Designing an antibody Fv against a HalOD1 output domain-containing protein

The target sequence, from a Halegenticoccus HalOD1 output domain-containing protein: MPPAKSDTEAHHFSYAEEGEVSVDVVTAVAEVIGDDPLEMKPLRDVLDPDALDELIRSMADTEGTVSFELAGCEVSVRGDGGIVVYDDS

The starting Fv, its heavy (H:) and light (L:) chains each numbered sequentially: VH: QVQLVQSGAEVKKPGSSVKVSCKASGDTIDDYAISWVRQAPGQGLEWMGGILPIYGIPNYAPKFQDTVTITADKSTNTVYMEMRSLRSEDTAVYYCASRLESEEPHSGFDPWGQGTLVTVSS VL: QSALTQPASVSGSPGQSITISCTGTSSDDGLLEYVSWYQQHPGKAPKLMIFDVSKRPSGVSNRFSGSKSGNTASLTISGLQVEDEADYYCSSNPGKKSTKVFGGGTKLTVL

Folding the sequences together gives this model.
Amino acid sequence: MPPAKSDTEAHHFSYAEEGEVSVDVVTAVAEVIGDDPLEMKPLRDVLDPDALDELIRSMADTEGTVSFELAGCEVSVRGDGGIVVYDDS
Amino acid sequence: QVQLVQSGAEVKKPGSSVKVSCKASGDTIDDYAISWVRQAPGQGLEWMGGILPIYGIPNYAPKFQDTVTITADKSTNTVYMEMRSLRSEDTAVYYCASRLESEEPHSGFDPWGQGTLVTVSS
Amino acid sequence: QSALTQPASVSGSPGQSITISCTGTSSDDGLLEYVSWYQQHPGKAPKLMIFDVSKRPSGVSNRFSGSKSGNTASLTISGLQVEDEADYYCSSNPGKKSTKVFGGGTKLTVL
Repeated sequence: MPPAKSDTEAHHFSYAEEGEVSVDVVTAVAEVIGDDPLEMKPLRDVLDPDALDELIRSMADTEGTVSFELAGCEVSVRGDGGIVVYDDS
Repeated sequence: QVQLVQSGAEVKKPGSSVKVSCKASGDTIDDYAISWVRQAPGQGLEWMGGILPIYGIPNYAPKFQDTVTITADKSTNTVYMEMRSLRSEDTAVYYCASRLESEEPHSGFDPWGQGTLVTVSS
Repeated sequence: QSALTQPASVSGSPGQSITISCTGTSSDDGLLEYVSWYQQHPGKAPKLMIFDVSKRPSGVSNRFSGSKSGNTASLTISGLQVEDEADYYCSSNPGKKSTKVFGGGTKLTVL
């Protein structure tokens, strides 16, 4: 349940069920902020990427959501394949 | 305490390929980018590209996008840079560099490997 | 050909302060986001002196300082010493979605 921030822009991405959602999260945030993924704060500094992958996989077929902040962006990952990145620029 | 150790010097003919390794000792490379920077004799530094090993996400400078492949082997804590279709102007010292511990984003390159001289001549 | 322009050389005497400039070829301030400075002695790998415009890594003398104004980043070395004689490179990302780039380098001579 991340709250939508006023004056923020929501950017929508997806992940494949068989893939590693943590990779898609990093790629999506890098795209939104226009930064090089090589220079970003590591996802591991925020949460365990393997744990995220496992949690999202366990939430398949649900509308459950995991929310966290990465590189100054609020990120919501949904069990139904959606990733939303809120740009606070 | 943490060091990047590169493979030894190479002499190559034009048109061939070279693969240089960069092994981290004392810590894992999983969470930190490894970049490659080259320096031709008497010239400045040129960023070629890098990789974020935990995710296998590479990024290349446009000049090198078609001739360079950067890969990581997490099991051996090693990153590789392969350059194809070598030309004499590719003669340079090739450095790997990274941040091996988490700090603020864009913290620059520290440490650096010792450099690998690749000489391309006929 | 670099998007970051540095003077080819600067010189100073021991004890003086000198400044090395690093200017983007675009007037967009984003070109000089996250500027780093490197020192390189002959035959050695570069050493990080300044990152994120003005921050010093642990172990780097406070004689080295960095700043940015407009489209120009600056490295200032106060209390110049003979061992400061080296090549100096700035580095930054050009634009918002870009690759890292180095300036052409500046040779510092201590006379």

All structures and binding effects here are computed predictions, not measurements.

Problem: What does adding a methyl group in CDR-H3, through H:S102T, do?

Solution: It gives a better predicted binder, which becomes the current lead. Serine only grazes target P42 and threonine makes no lasting contact, so the contacts do not explain the gain.

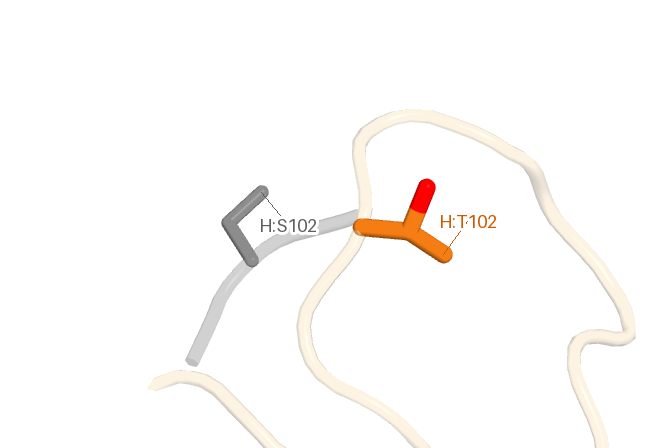
H:S102T, with the old side chain gray and the new one orange; target residues, otherwise blue, are too distant to appear. Only one of the repeated predictions is pictured each time, with dashes for its possible hydrogen bonds; the text counts only contacts that most of the models share.

Problem: How does leucine fare in place of asparagine in CDR-H2, as H:N59L?

Solution: The design is a poorer predicted binder, with no reliable pose. Asparagine hydrogen-bonds to target D36 and rests against L38. Leucine cannot donate that bond, which probably accounts for the loss.

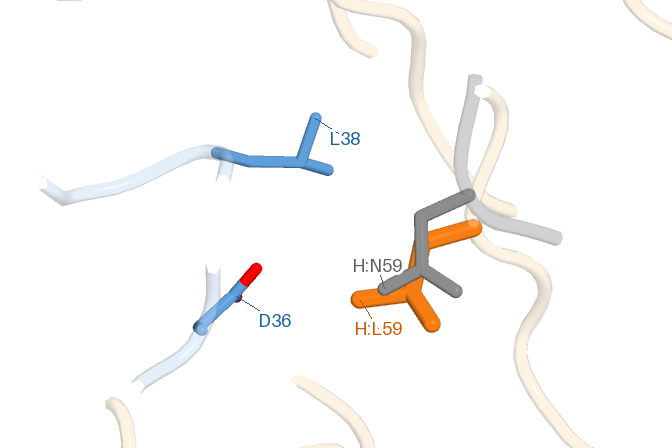
H:N59L beside target D36 and L38.

Problem: What follows from H:L52F, an aromatic substitution in CDR-H2?

Solution: A far poorer predicted binder results. Leucine fits against target P37 and L38, whereas the phenylalanine design cannot be placed with confidence. The rigid ring may be too bulky for this spot.

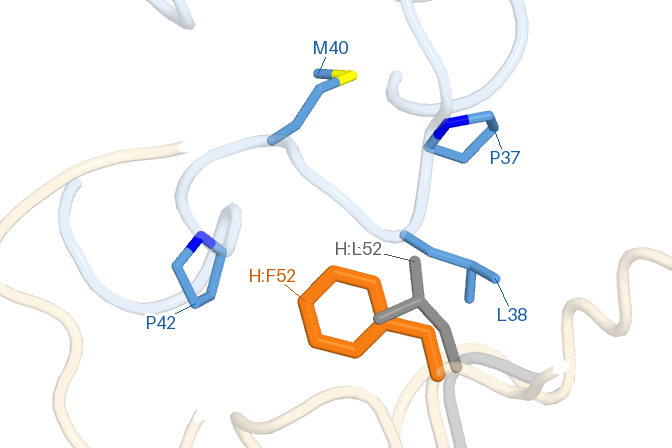
H:L52F with target P37, L38, M40 and P42.

Problem: How does H:I57M/L:N93R, spanning CDR-H2 and CDR-L3, compare with the current lead?

Solution: Predicted binding is about the same, and neither substitution is kept. Methionine covers target V23, V26 and P37, as isoleucine does. Where L:N93 skims target E39, arginine forms a salt bridge with D35 and a hydrogen bond to the G34 backbone. However, L:K100 loses its packing against target E39, so gains and losses may cancel.

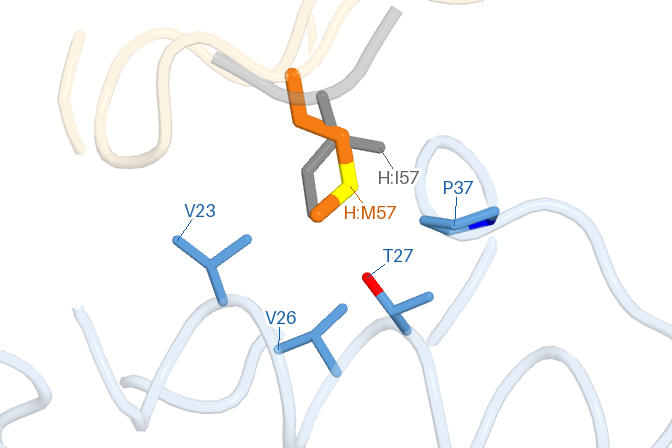
H:I57M among target V23, V26, T27 and P37.

Problem: What is the effect of L:K96H in CDR-L3?

Solution: This is a poorer predicted binder, and its pose is uncertain. Lysine only brushes target G34, so direct contact explains little. Its positive charge, which histidine largely lacks, may suit this acidic target.

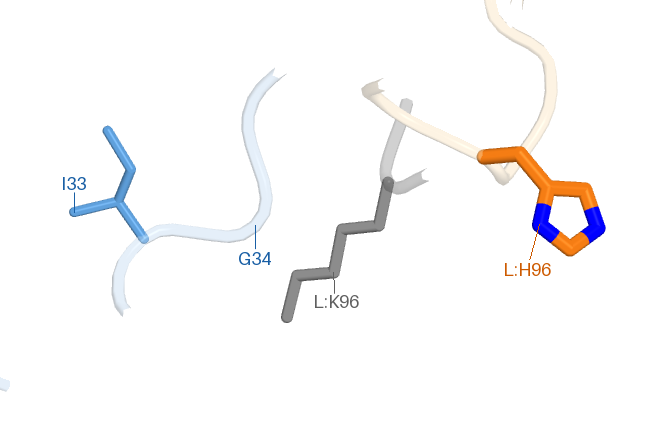
L:K96H near target I33 and G34.

Problem: What happens when H:I57V shortens a CDR-H2 side chain by one carbon?

Solution: The Fv becomes a poorer predicted binder, without a dependable pose. Isoleucine and methionine both reach target V23, V26 and P37, so valine may be too short to cover this hydrophobic patch.

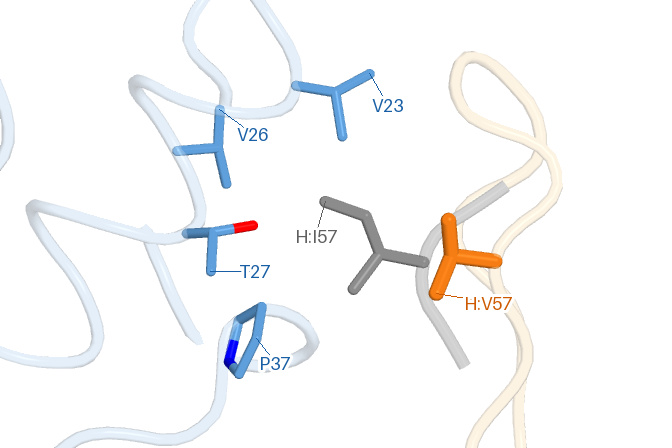
H:I57V with target V23, V26, T27 and P37.

Problem: H:R99F exchanges a charge for a ring in CDR-H3; with what result?

Solution: It is a much poorer predicted binder, and no clear pose emerges. Arginine lies against target E39 and hydrogen-bonds to its backbone. Phenylalanine offers neither a donor nor a positive charge, a likely mismatch for this acidic loop.

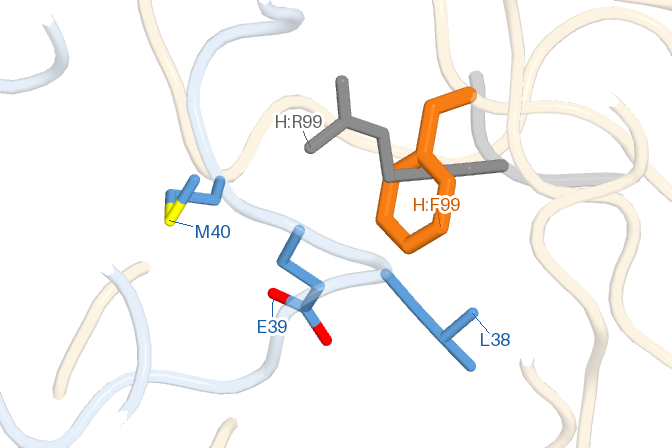
H:R99F beside target L38, E39 and M40.

Problem: H:L100K puts a charge into CDR-H3; with what result?

Solution: It is a much better predicted binder and becomes the current lead. Neither leucine nor lysine steadily touches the target. Elsewhere, H:E101 gains packing against target P42, H:E103 approaches the like-charged target D45, and L:K100 loses packing against target E39. These mixed shifts hardly explain so large a gain, which may reflect loop shape or longer-range attraction to the acidic surface.

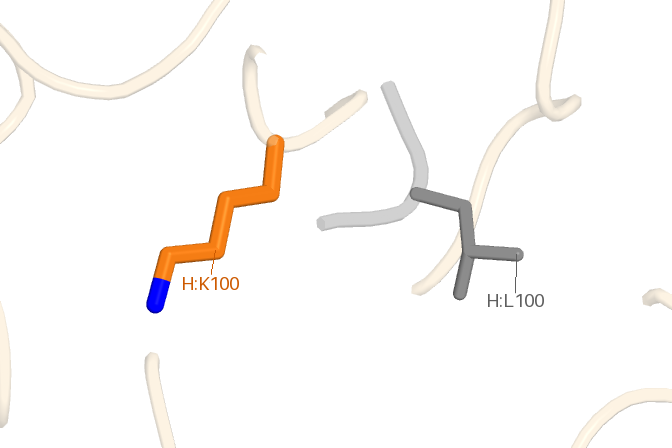
H:L100K, with no target residue near enough to show.

Problem: Where does H:Y55L/H:H106N, in CDR-H2 and CDR-H3, leave the design?

Solution: It ends up a poorer predicted binder. Leucine keeps tyrosine's contacts with target V26 and P49, but asparagine loses histidine's hydrogen bond to D35 and most of its contact with E39. H:D30 gains a backbone hydrogen bond to target R44. Losing histidine is a plausible cause, though the two substitutions cannot be separated.

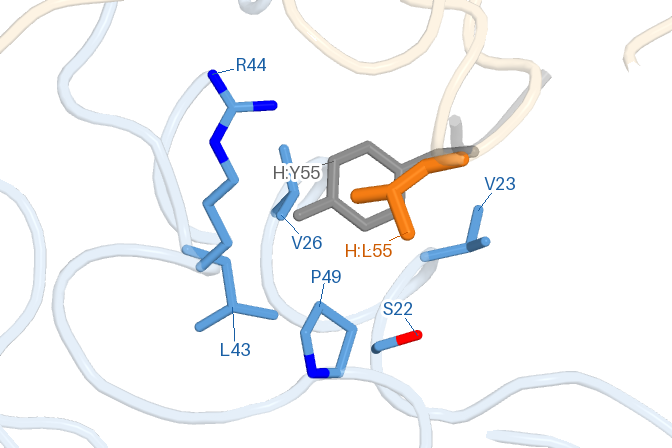
H:Y55L with target residues including V23, V26 and P49.

Problem: What comes of H:G50M/L:K96Y, in CDR-H2 and CDR-L3?

Solution: The pair makes a far poorer predicted binder that cannot be reliably positioned. H:G50 lightly touches target L38, and L:K96 skims target I33 and G34. Crowding by methionine, loss of lysine's charge, or both could be responsible.

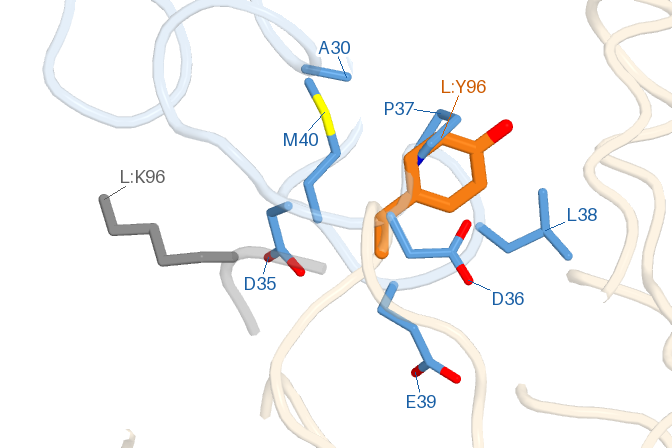
L:K96Y with target A30 and the stretch from D35 to M40.

Problem: How does removing two CDR-H3 acids, through H:E101H/H:E103T, play out?

Solution: The result is a poorer predicted binder. Threonine ends the close approach of H:E103 to the like-charged target D45. Histidine still meets target P42, but loses glutamate's packing and salt bridge with R44. That loss may outweigh any relief from repulsion.

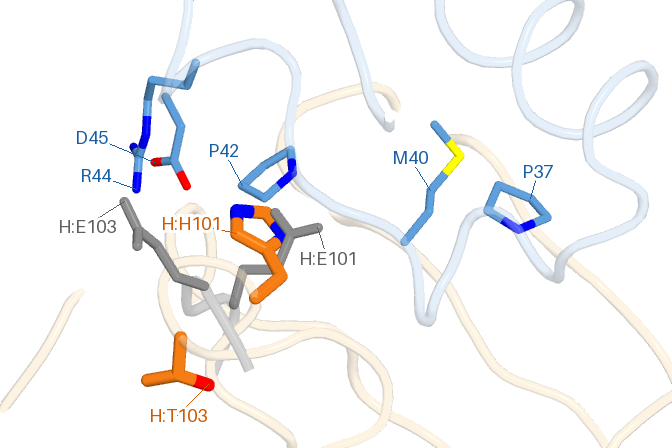
H:E101H/H:E103T with target residues including P42, R44 and D45.

Problem: What comes of H:I29F/L:K100R, in CDR-H1 and CDR-L3?

Solution: This design is a better predicted binder and takes over as the current lead. Neither residue at H:29 holds a target contact, and arginine preserves lysine's salt bridge to target E39. Elsewhere, H:Y32, H:W47 and H:Y55 gain packing against target P42, L38 and S22, respectively. H:R99 loses a salt bridge to target E39, and H:E101 its packing against target P42. The interface seems to resettle, and neither substitution can be credited alone.

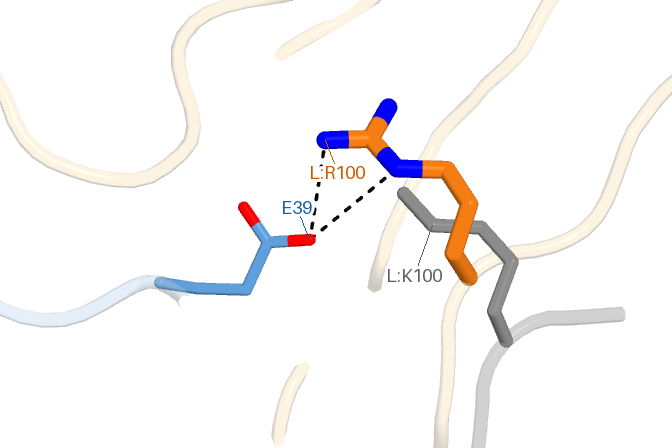
L:K100R beside target E39.

Problem: What does shortening a CDR-H3 acid with H:E103D do?

Solution: The design is a comparable predicted binder and is not carried forward. Glutamate only grazes target K41 and D45, aspartate has no stable contact, and H:D31 gains packing against target P42. The position appears peripheral.

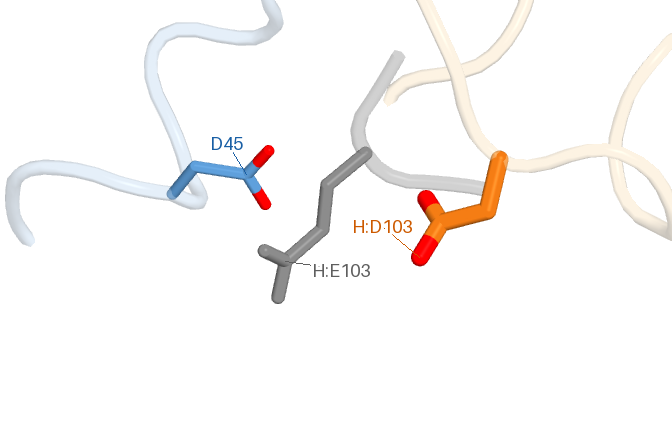
H:E103D near target D45.

Problem: How does the CDR-H2 substitution H:G50V fare?

Solution: It yields a far poorer predicted binder with no trustworthy pose. Glycine just reaches target L38. Together with the earlier methionine design, this suggests there is little room for a side chain.

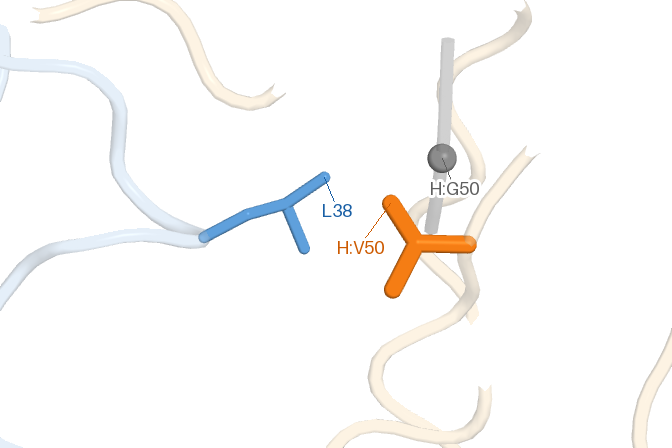
H:G50V beside target L38.

Problem: What happens when H:Y55H swaps one ring for another in CDR-H2?

Solution: The Fv is a much poorer predicted binder. Histidine retains target V26 and P49 but gives up S22 and V23. H:L52 also loses target P37 and L38, and H:Y32 loses target P42. A smaller, more polar ring probably covers this largely hydrophobic patch less well, loosening its neighbors.

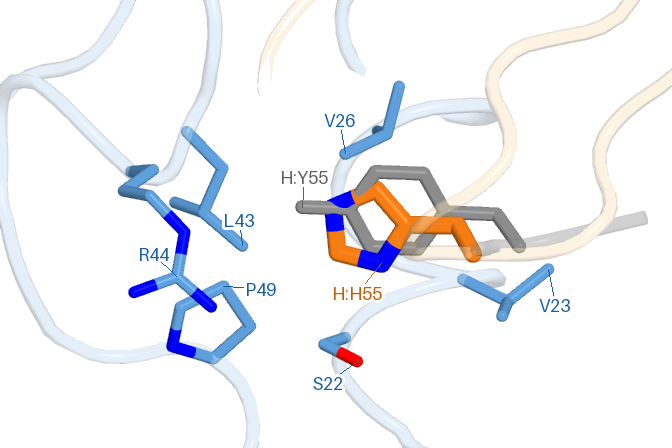
H:Y55H with target residues including S22, V23, V26 and P49.

Problem: How does H:D31E/H:N59L, in CDR-H1 and CDR-H2, compare with the current lead?

Solution: It is a far poorer predicted binder. Glutamate loses aspartate's salt bridge to target R44 and merely brushes P42, while leucine keeps L38 but loses the hydrogen bond to D36. H:R99 and H:P105 lose contacts with target M40, as does H:Y55 with target S22. New salt bridges, from H:R99 to target E39 and L:R100 to target D36, apparently cannot compensate.

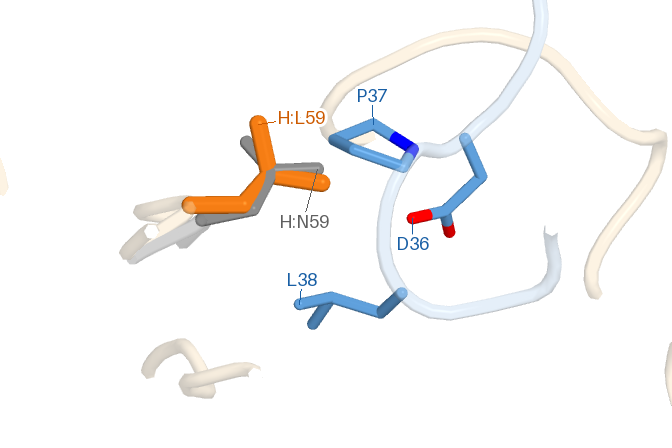
H:N59L with target D36, P37 and L38.

The best design overall carries H:I29F/H:L100K/H:S102T/L:K100R. It is a far better predicted binder than the starting Fv, with an interface modelled at moderate confidence.

Its sequence: VH: QVQLVQSGAEVKKPGSSVKVSCKASGDTFDDYAISWVRQAPGQGLEWMGGILPIYGIPNYAPKFQDTVTITADKSTNTVYMEMRSLRSEDTAVYYCASRKETEEPHSGFDPWGQGTLVTVSS VL: QSALTQPASVSGSPGQSITISCTGTSSDDGLLEYVSWYQQHPGKAPKLMIFDVSKRPSGVSNRFSGSKSGNTASLTISGLQVEDEADYYCSSNPGKKSTRVFGGGTKLTVL

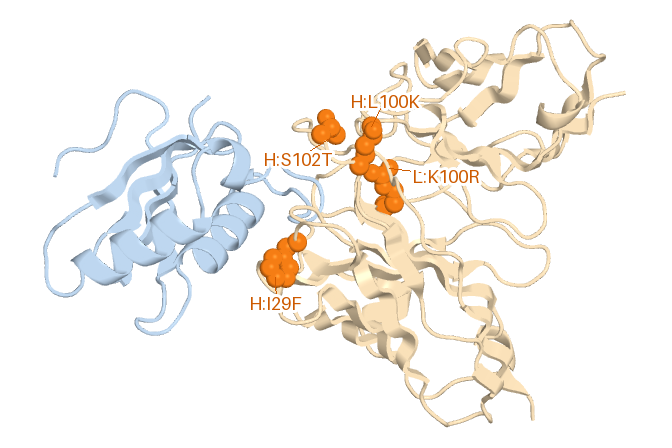
The final complex, with the target pale blue, the binder pale orange and the substituted side chains as orange spheres.

The predictions favor hydrophobic cover for target V23, V26, P37, L38 and P49: tyrosine at H:55, leucine at H:52, and isoleucine or methionine at H:57. H:A33 and H:W47 also meet target L38, beside which H:50 is best left as glycine.

Along the target's acidic loop, they favor hydrogen-bond donors and positive charges: H:N59 for D36, H:H106 for D35, and H:R99, L:N93 and L:R100 around E39. Target R44 instead pairs with an acid, H:D31. Away from steady contact, lysine at H:100 and threonine at H:102 are preferred, for uncertain reasons.

The predictions discourage added bulk at H:50 or H:52, a shorter side chain at H:57, histidine at H:55, and giving up H:N59, H:R99 or L:K96. Even against this acidic target, they suggest checking whether a binder acid pairs with target R44 before removing it.